The starting design is a 64-residue minibinder whose two helices lie against a largely helical surface of the target, a bacterial winged helix-turn-helix transcriptional regulator.

Target sequence: MALRVVFPTKSSGAADRCAREILETVPLVMRVVRAEMRRQGALVVSVPQFRALAFVERHPGVSLAGVAEHLGVTAPTASTIVDRLVRRGLVGRVPDPEERRRVVLSLTPAGGRLFARLRARARRQVATRLEGASAADLRKVTAALAVLDRLFREEARVIG

Starting binder sequence: SEDDLERTLDNGMRVVISIAERAAERLRRERDDDGDGDDDDDVRTAAILLTVILLALFILWFFN

Co-folded model of the target and the binder:
């Protein structure tokens, strides 16, 4: 059975108000973040290059068409993005093991090592910000995440 | 070229942290101006959660 997010029509007044505020506030905050990143020239590498690298890491053997669909771009645009990653030595084009004439994408060993470093940098930054939290608060967050992991792990396997 | 990807990630996270810190500082000043002597632990916890939530949203956007 597929899990779906269902918003009950008769939730408590406090919960409904909180939900509305979340959905109105988060887009506003993300707009501010994106605008500030533009103003500071913070994105030295384009976001699509980063997203393509991450997608190939998650889906070894994905086609160029799969990358284009994920990024929401045309096939020629995806080809340009992937070519940049190939020229950087981060992504390789390899023959499909089951269909030798078909070419698919995967990370090179250098791409894999780079992606692992990127993930570790992000994790360390989050961990640094959590250092001010009490042990009790960290246990609550970890427990809540464990519940979410149990609820969605089997669903993620079926979908993916 | 590898430095560019790492620099972009670091730059983005730095921007997010700066925005979160400015927001937290504004909230602290507003409470001080009202003469509300509430527990500093509440303000500190809110600032930590704000920063972590914004970082998580940025990281998920970047890596997906």
């Amino acid at each position: 059975m597929a899990l779906r997010v269902v918003f009950p029509t008769k939730s408590s007044g406090a919960a409904d108000r909180c939900a509305r505020e979340i959905l109105e506030t988060v887009p506003l905050v993300m707009r501010v973040v994106r605008a500030e990143m533009r103003r500071q020239g913070a994105l030295v590498v384009s976001v699509p290059q980063f997203r393509a690298l991450a997608f190939v890491e998650r889906h070894p053997g994905v086609s160029l068409a799969g990358v284009a669909e994920h990024l929401g771009v045309t096939a020629p645009t995806a080809s340009t993005i992937v070519d940049r990653l190939v020229r950087r030595g981060l992504v390789g084009r390899v023959p499909d093991p089951e269909e030798r004439r078909r070419v698919v994408l995967s990370l090179t060993p250098a791409g894999g090592r780079l992606f692992a470093r990127l993930r570790a940098r992000a994790r360390r930054q989050v961990a640094t910000r959590l250092e001010g939290a009490s042990a009790a608060d960290l246990r609550k967050v970890t427990a809540a995440l464990a519940v979410l992991d149990r609820l969605f792990r089997e669903e993620a396997r079926v979908i993916g | 070229s590898e430095d560019d990807l790492e620099r972009t990630l670091d730059n983005g996270m730095r921007v997010v942290i700066s925005i979160a810190e400015r927001a937290a500082e504004r909230l602290r000043r507003e409470r001080d101006d009202d003469g509300d002597g509430d527990d500093d632990d509440d303000v500190r916890t809110a600032a930590i959660l704000l920063t972590v939530i914004l970082l998580a949203l940025f990281i998920l956007w970047f890596f997906n």

The binder's first helix runs from target Val44 and Leu114, past Arg121, to Arg129, mixing nonpolar contacts with salt bridges. Its second helix lays mostly hydrophobic side chains along the target from Leu130 to Phe50 and Phe115.

Every structure here is computed, and every gain, loss or tie is an estimate rather than a measurement. All substitutions are in the binder, and each mutant is built from and compared with the running best, initially the starting design.

What happens when the first helix receives p.Glu6Pro and p.Ile17Tyr? The pair is expected to reduce affinity greatly, and is dropped. Glu6 forms salt bridges with target Arg117 and Arg121, while Ile17 rests against target Gln125 and Arg129. The mutant cannot be placed reliably, so its contacts are unknown. Proline removes the charge and tends to disrupt helices, a plausible cause, though the bulkier tyrosine may contribute.

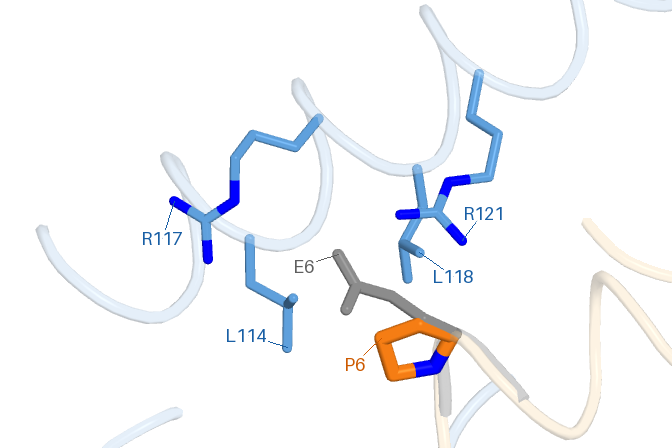
The p.Glu6Pro site, with the old side chain gray, the new one orange and target Leu114, Arg117, Leu118 and Arg121 blue. These views use one predicted model apiece and draw its polar contacts as dashes; the description keeps to bonds found in a majority of the models.

How do p.Thr8Trp and p.Asp10Glu fare in the same helix? They are expected to reduce affinity, although the mutant's position is uncertain, and neither is kept. Thr8 hydrogen-bonds to the backbone of target Val44 and Val45, and Asp10 pairs with target Arg121. Tryptophan lacks the hydroxyl and needs far more room; glutamate keeps the charge but holds it farther out. Either could disturb the fit.

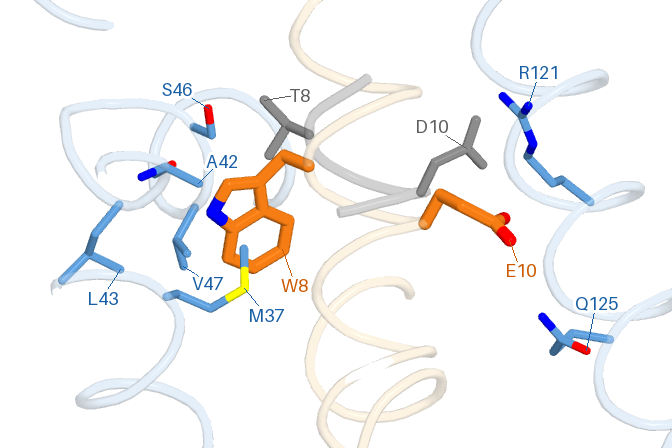
Substitutions p.Thr8Trp and p.Asp10Glu near target Leu43, Ser46 and Arg121.

What about p.Asp10Tyr with p.Met13His, a helical turn apart? A large reduction in affinity is expected, so the starting design stays. Tyrosine cannot replace the salt bridge to target Arg121, and histidine puts a polar ring where flexible Met13 lies against target Ala122 and Gln125. With no dependable model of the complex, both explanations remain inferences.

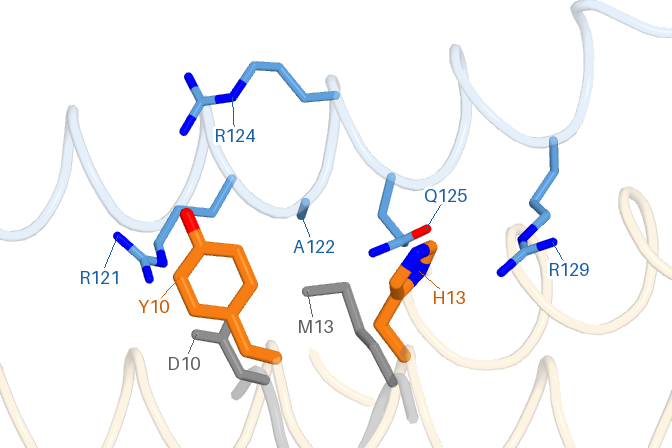
Substitutions p.Asp10Tyr and p.Met13His, overlaid on the earlier pose, with target Arg121, Ala122 and Gln125.

What follows from p.Arg7His and p.Arg22Lys, again in the first helix? This mutant is expected to reduce affinity and is set aside. Arg7 only grazes target Val44, and neither Arg22 nor either replacement makes a lasting contact. Elsewhere, binder Glu21 loses its salt bridge to target Arg129 and binder Trp61 leaves target Val47, while binder Asp4 and Leu5 gain target Ser46. Local contacts do not explain the result.

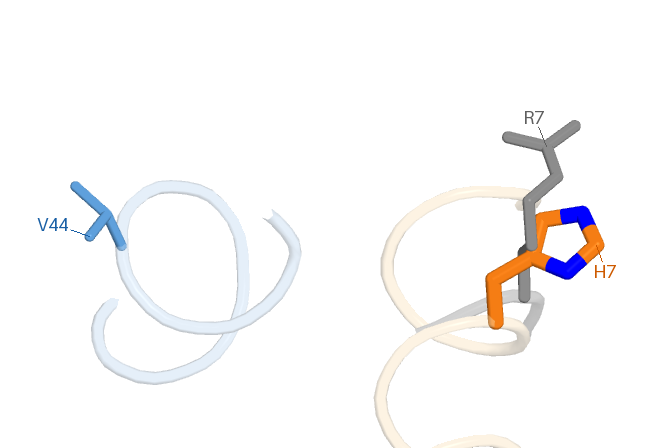
Substitution p.Arg7His beside target Val44.

In the second helix, what do p.Leu50Ile and p.Phe63Leu do? Together they are expected to enhance affinity, and this mutant becomes the running best. Binder position 50 has no stable contact before or after. Phe63 sits against target Phe50, Phe115 and Leu118, which Leu63 only brushes. Meanwhile binder Asp4 gains a salt bridge to target Arg88, binder Leu5 reaches target Leu90, and binder Asn64 trades a hydrogen bond to target Arg51 for one to Arg58. The smaller leucine may let the binder settle differently, but its effect is not isolated.

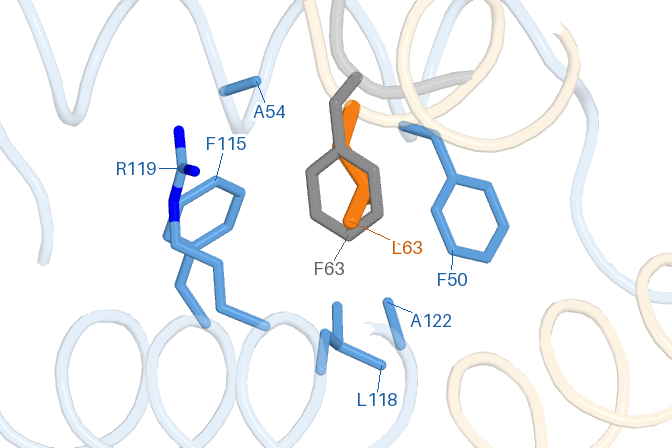
Substitution p.Phe63Leu among target Phe50, Ala54, Phe115 and Leu118.

With one substitution in each helix, how does p.Val15Met plus p.Ile48Ser compare? Affinity is expected to fall sharply, and the pair is discarded. Met15 keeps valine's contacts with target Glu36 and Met37 but loses Val33. Ile48 covers target Leu130, Gly132 and Ala133, whereas Ser48 merely skims Arg129, probably because it is too small and polar for that patch. Hydrogen bonds from binder Thr8 and Asn11 to the backbone of target Val45 and Ala42 also disappear.

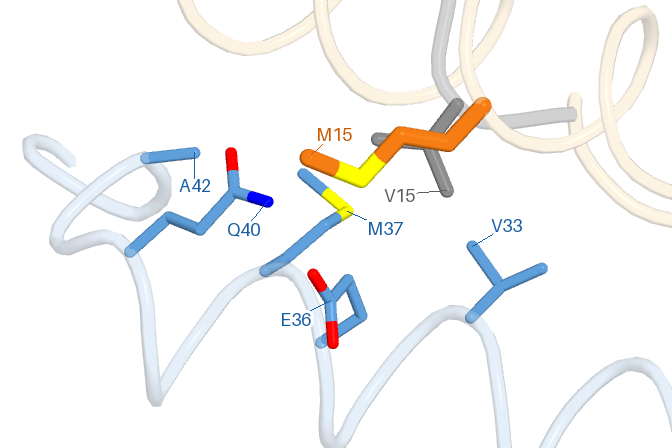
Substitution p.Val15Met with target Val33, Glu36 and Met37.

What is the effect of p.Leu55Ala and p.Trp61Phe in the second helix? They are expected to reduce affinity substantially, leaving the running best unchanged. Leu55 meets target Gln125 and Val126, and Trp61 spreads over target Met30, Arg34 and Val47. No trustworthy pose emerges for the mutant. Both replacements are smaller, so lost hydrophobic coverage is a reasonable guess.

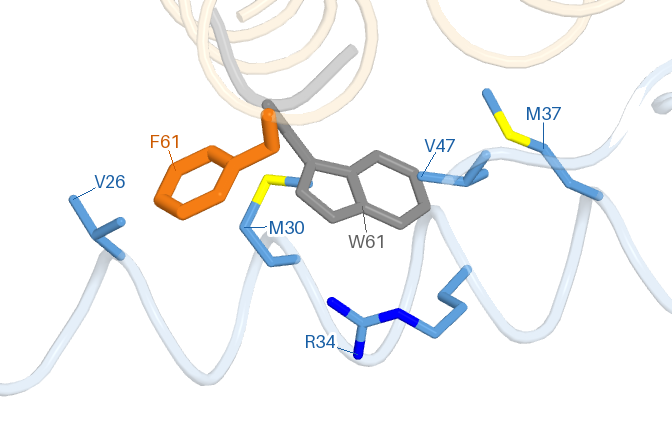
Substitution p.Trp61Phe with target Met30, Arg34 and Val47.

Near the binder's N-terminus, what comes of p.Glu2Leu and p.Leu5Phe? Enhanced affinity is expected, and both are carried forward. In the running best, loop residue Glu2 has no persistent contact; Leu2 leans on target Arg121. In the first helix, Phe5 retains leucine's contacts with target Val45, Phe50, Arg88, Leu90, Leu114 and Leu118 and adds Gln49, Leu53 and Leu85. The ring appears to fill this mostly hydrophobic pocket more fully, though Leu2 may share the credit.

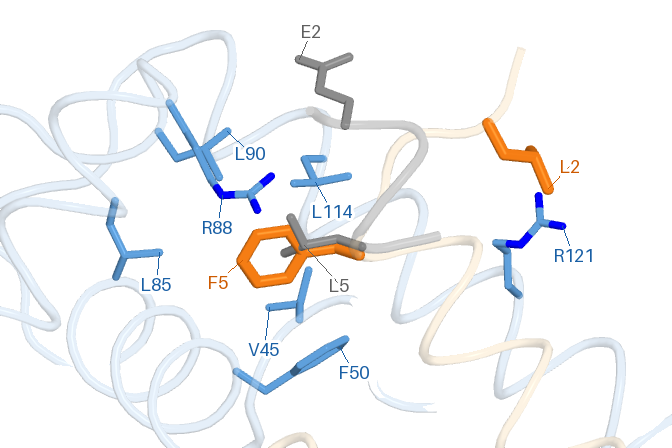
Substitutions p.Leu5Phe and p.Glu2Leu with target Val45, Phe50, Leu85, Leu90, Leu114 and Arg121.

How does the first helix respond to p.Thr8Phe and p.Val15Asn? The expected result is a steep reduction in affinity, so neither stays. Phenylalanine cannot make threonine's hydrogen bonds to the backbone of target Val44 and Val45, and may crowd that site. Asparagine brings a polar amide where Val15 touches target Val33, Glu36 and Met37. The mutant's placement is too uncertain to confirm either idea.

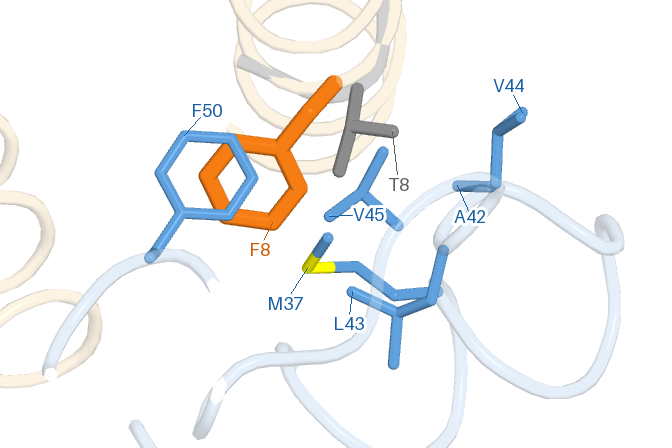
Substitution p.Thr8Phe, overlaid on the earlier pose, with target Leu43, Val44, Val45 and Phe50.

What if p.Asp10Trp in the first helix accompanies p.Phe58Met in the second? This combination is expected to reduce affinity markedly and is left behind. Tryptophan removes the charge that pairs with target Arg121, and methionine replaces a rigid ring against target Met37 with a flexible chain. The model cannot settle on a pose, but losing the salt bridge would fit the earlier tyrosine result.

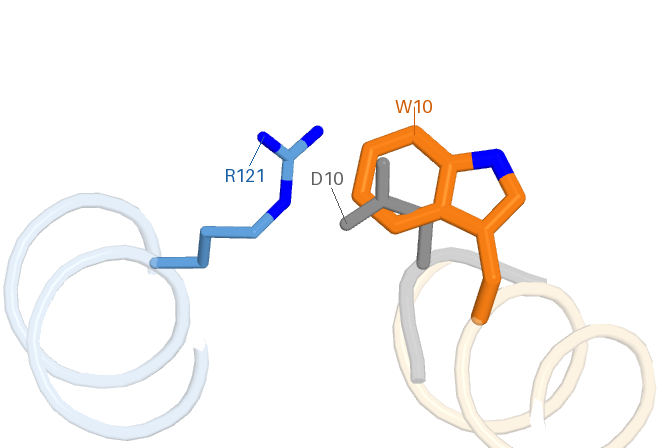
Substitution p.Asp10Trp, overlaid on the earlier pose, beside target Arg121.

Where do p.Thr8Ser and p.Phe62Leu, one in each helix, take the design? They are expected to enhance affinity, giving a new running best. Ser8 preserves threonine's hydrogen bonds to the backbone of target Val44 and Val45, and its contacts with target Leu43 and Phe50. Leu62 keeps target Val47 and Phe50 but gives up Met37 and Leu43. Binder Arg44 gains a hydrogen bond to the backbone of target Gly132, while binder Val16 and Leu55 each shed some packing. Smaller side chains may seat more easily here, though the contacts offer no clear explanation.

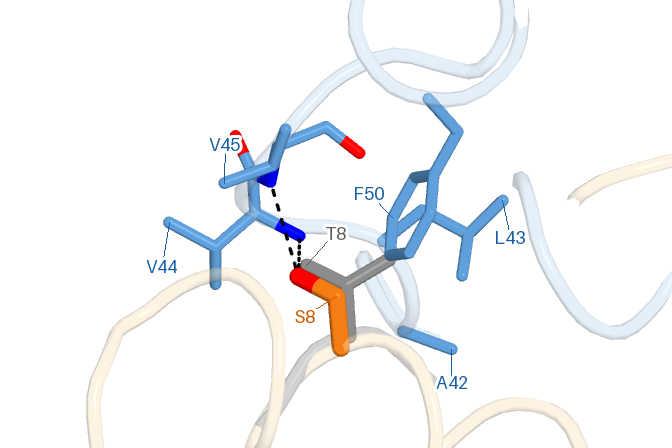
Substitution p.Thr8Ser with target Leu43, Val44, Val45 and Phe50.

What results from p.Glu6Gln and p.Asp10Ala in the first helix? A major reduction in affinity is expected, and the running best stands. Gln6 touches only target Leu118, losing glutamate's salt bridges to target Arg117 and Arg121. Ala10 hardly reaches target Arg121, aspartate's former partner. Binder Leu9 and Met13 now contact that arginine, but apparently do not compensate. Since glutamine is close to glutamate in size, the result suggests that charge matters on this face.

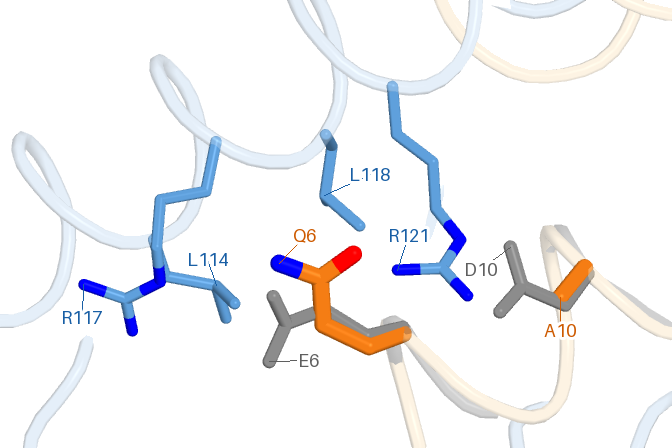
Substitutions p.Glu6Gln and p.Asp10Ala facing target Leu114, Arg117, Leu118 and Arg121.

How do p.Asp3Tyr in the N-terminal loop and p.Thr51Tyr in the second helix perform? They are expected to reduce affinity and are not retained. Tyr3 loses aspartate's contact with target Leu114, while Tyr51 lies against target Arg129 just as threonine does. The second helix picks up some packing, but binder Leu2, Glu6 and Ile19 lose target Arg121, Leu118 and Val32, respectively. The trade seems to come at the first helix's expense.

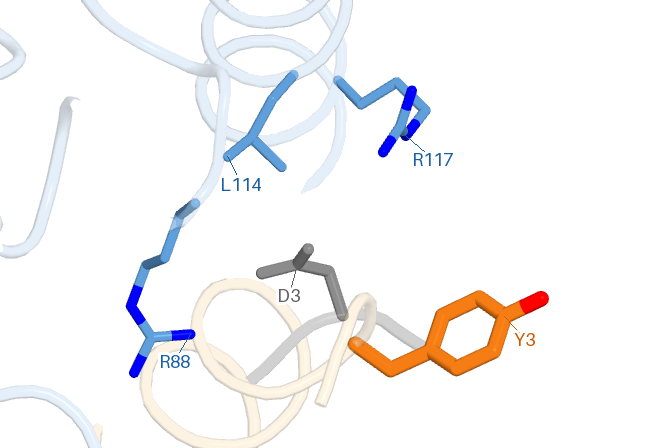
Substitution p.Asp3Tyr near target Arg88, Leu114 and Arg117.

What happens with p.Phe5Ile in the first helix and p.Leu62Glu in the second? Affinity is expected to drop greatly, so both are rejected. The mutant has no reliable pose. Smaller, branched isoleucine may underfill the pocket that Phe5 occupies around target Val45, Leu53 and Leu90. Glutamate would also put a charge against target Val47 and Phe50, where Leu62 offers a nonpolar match.

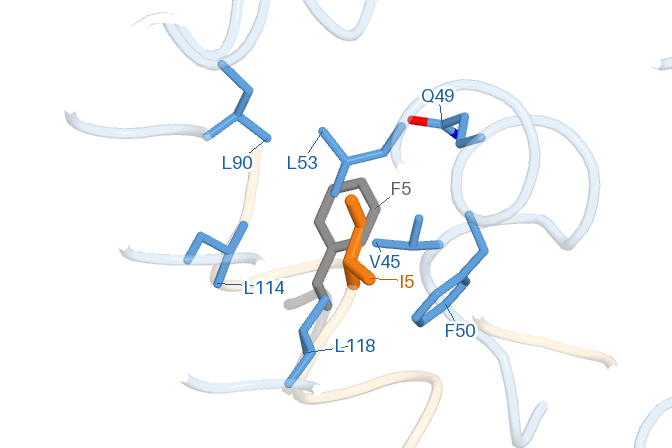
Substitution p.Phe5Ile, overlaid on the earlier pose, with target Val45, Phe50, Leu53, Leu90 and Leu114.

What do p.Ile48Phe in the second helix and p.Asn64His at the C-terminus change? Expected affinity is essentially unchanged, and the running best is kept. Phe48 holds target Leu130 and Ala133, leaves Gly132, and reaches Asp137 and Val141, suggesting room for a larger hydrophobic group. His64 keeps the hydrogen bond to target Arg58; this is a backbone bond, which may explain the tolerance. Nearby gains and losses seem to cancel, with binder Arg44 switching from target Gly132 to Asp137.

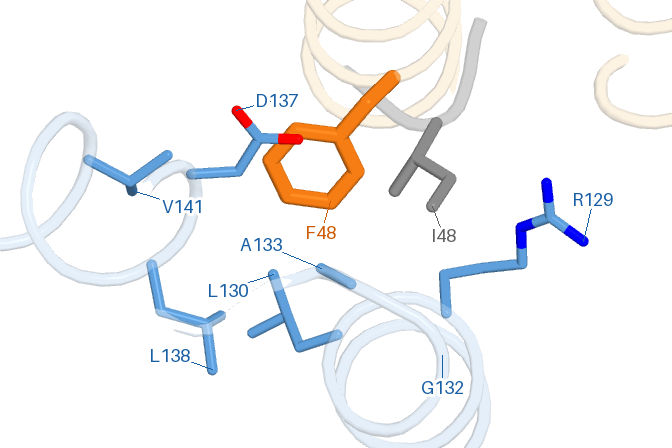
Substitution p.Ile48Phe with target Leu130, Ala133, Asp137 and Val141.

How does p.Glu6Lys in the first helix combine with p.Leu62Asn in the second? The mutant is expected to reduce affinity severely and is dropped. Its contacts cannot be assigned with confidence. Lysine would bring positive charge toward target Arg117 and Arg121, glutamate's salt-bridge partners, and asparagine would replace leucine with a polar group beside target Val47 and Phe50. Either mismatch could be responsible.

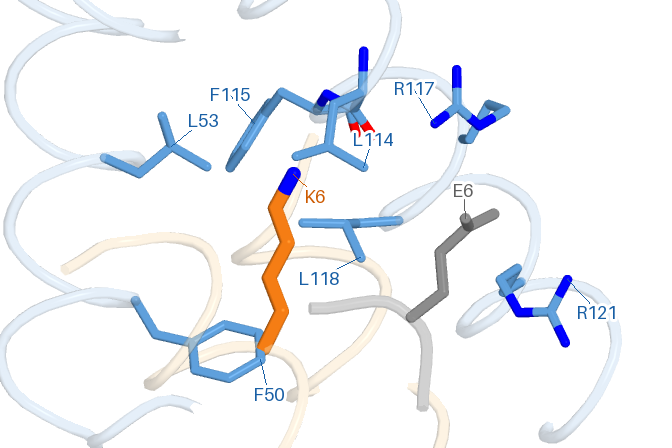
Substitution p.Glu6Lys, overlaid on the earlier pose, with target Leu114, Arg117, Leu118 and Arg121.

What is the outcome of p.Glu6Ala and p.Ser8Asp in the first helix? Much reduced affinity is expected, and neither is adopted. Ala6 still touches target Arg121 but loses the salt bridges and the packing against target Leu114 and Leu118. Asp8 hydrogen-bonds to target Ser46 instead of the Val44 and Val45 backbone, and binder Asn11 loses its bond to target Ala42. A small side chain alone seems insufficient at position 8; the hydroxyl probably matters too.

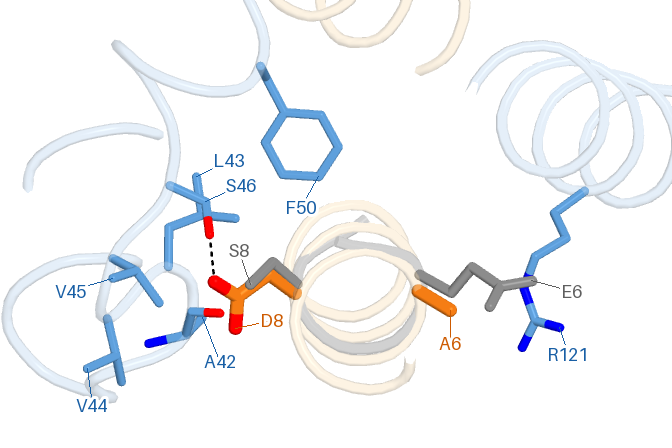
Substitutions p.Ser8Asp and p.Glu6Ala with target Val44, Val45, Ser46 and Arg121.

What of p.Asp10Glu in the first helix with p.Leu62Phe in the second? The pair is expected to reduce affinity, so the running best remains. Glu10 only brushes target Arg121 and Gln125, without aspartate's salt bridge, which suggests that length matters as well as charge. Phe62 keeps target Val47 but loses Phe50, and binder Leu63 slips off target Phe115. Some packing is gained elsewhere, apparently too little to compensate.

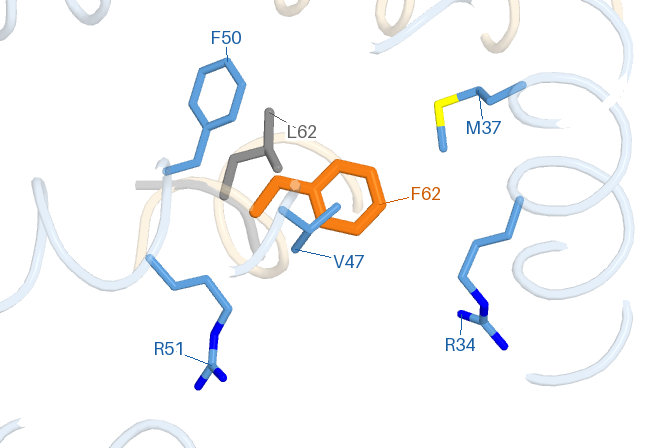
Substitution p.Leu62Phe with target Met37, Val47 and Phe50.

The overall best design carries p.Glu2Leu, p.Leu5Phe, p.Thr8Ser, p.Leu50Ile, p.Phe62Leu and p.Phe63Leu. Its interface is modelled with confidence, and it is expected to have much higher affinity than the starting design.

Final binder sequence: SLDDFERSLDNGMRVVISIAERAAERLRRERDDDGDGDDDDDVRTAAILITVILLALFILWLLN

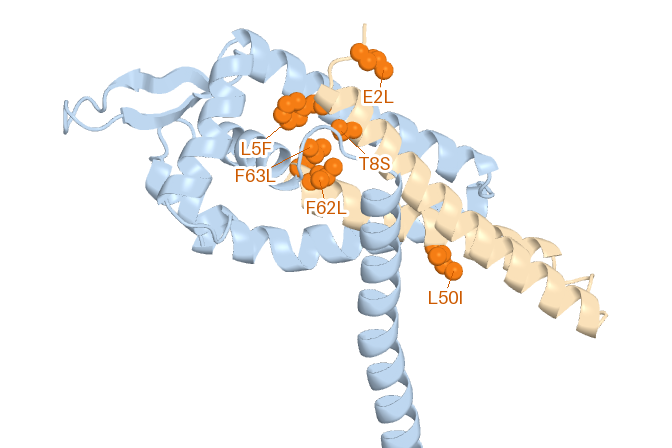
The whole final complex, with the target pale blue, the binder pale orange and side chains that differ from the start as orange spheres.

Because substitutions come in pairs, the lessons for single positions are inferences. In the binder's first helix, the predictions favor phenylalanine at position 5, filling the pocket around target Val45, Phe50, Leu85 and Leu90, and a small hydroxyl side chain at 8 for the backbone of target Val44 and Val45. They favor glutamate at 6 and aspartate at 10 opposite the patch formed by target Arg117 and Arg121, with leucine at 2 alongside and valine kept at 15.

In the second helix, they favor isoleucine or phenylalanine at binder position 48 over target Leu130, retention of Leu55, Phe58 and Trp61, and leucines at 62 and 63 against target Phe50. They argue against removing or reversing the negative charges at binder positions 6 and 10, lengthening the aspartate at 10, putting a ring or a charge at 8, and introducing polar side chains at 15, 48 or 62.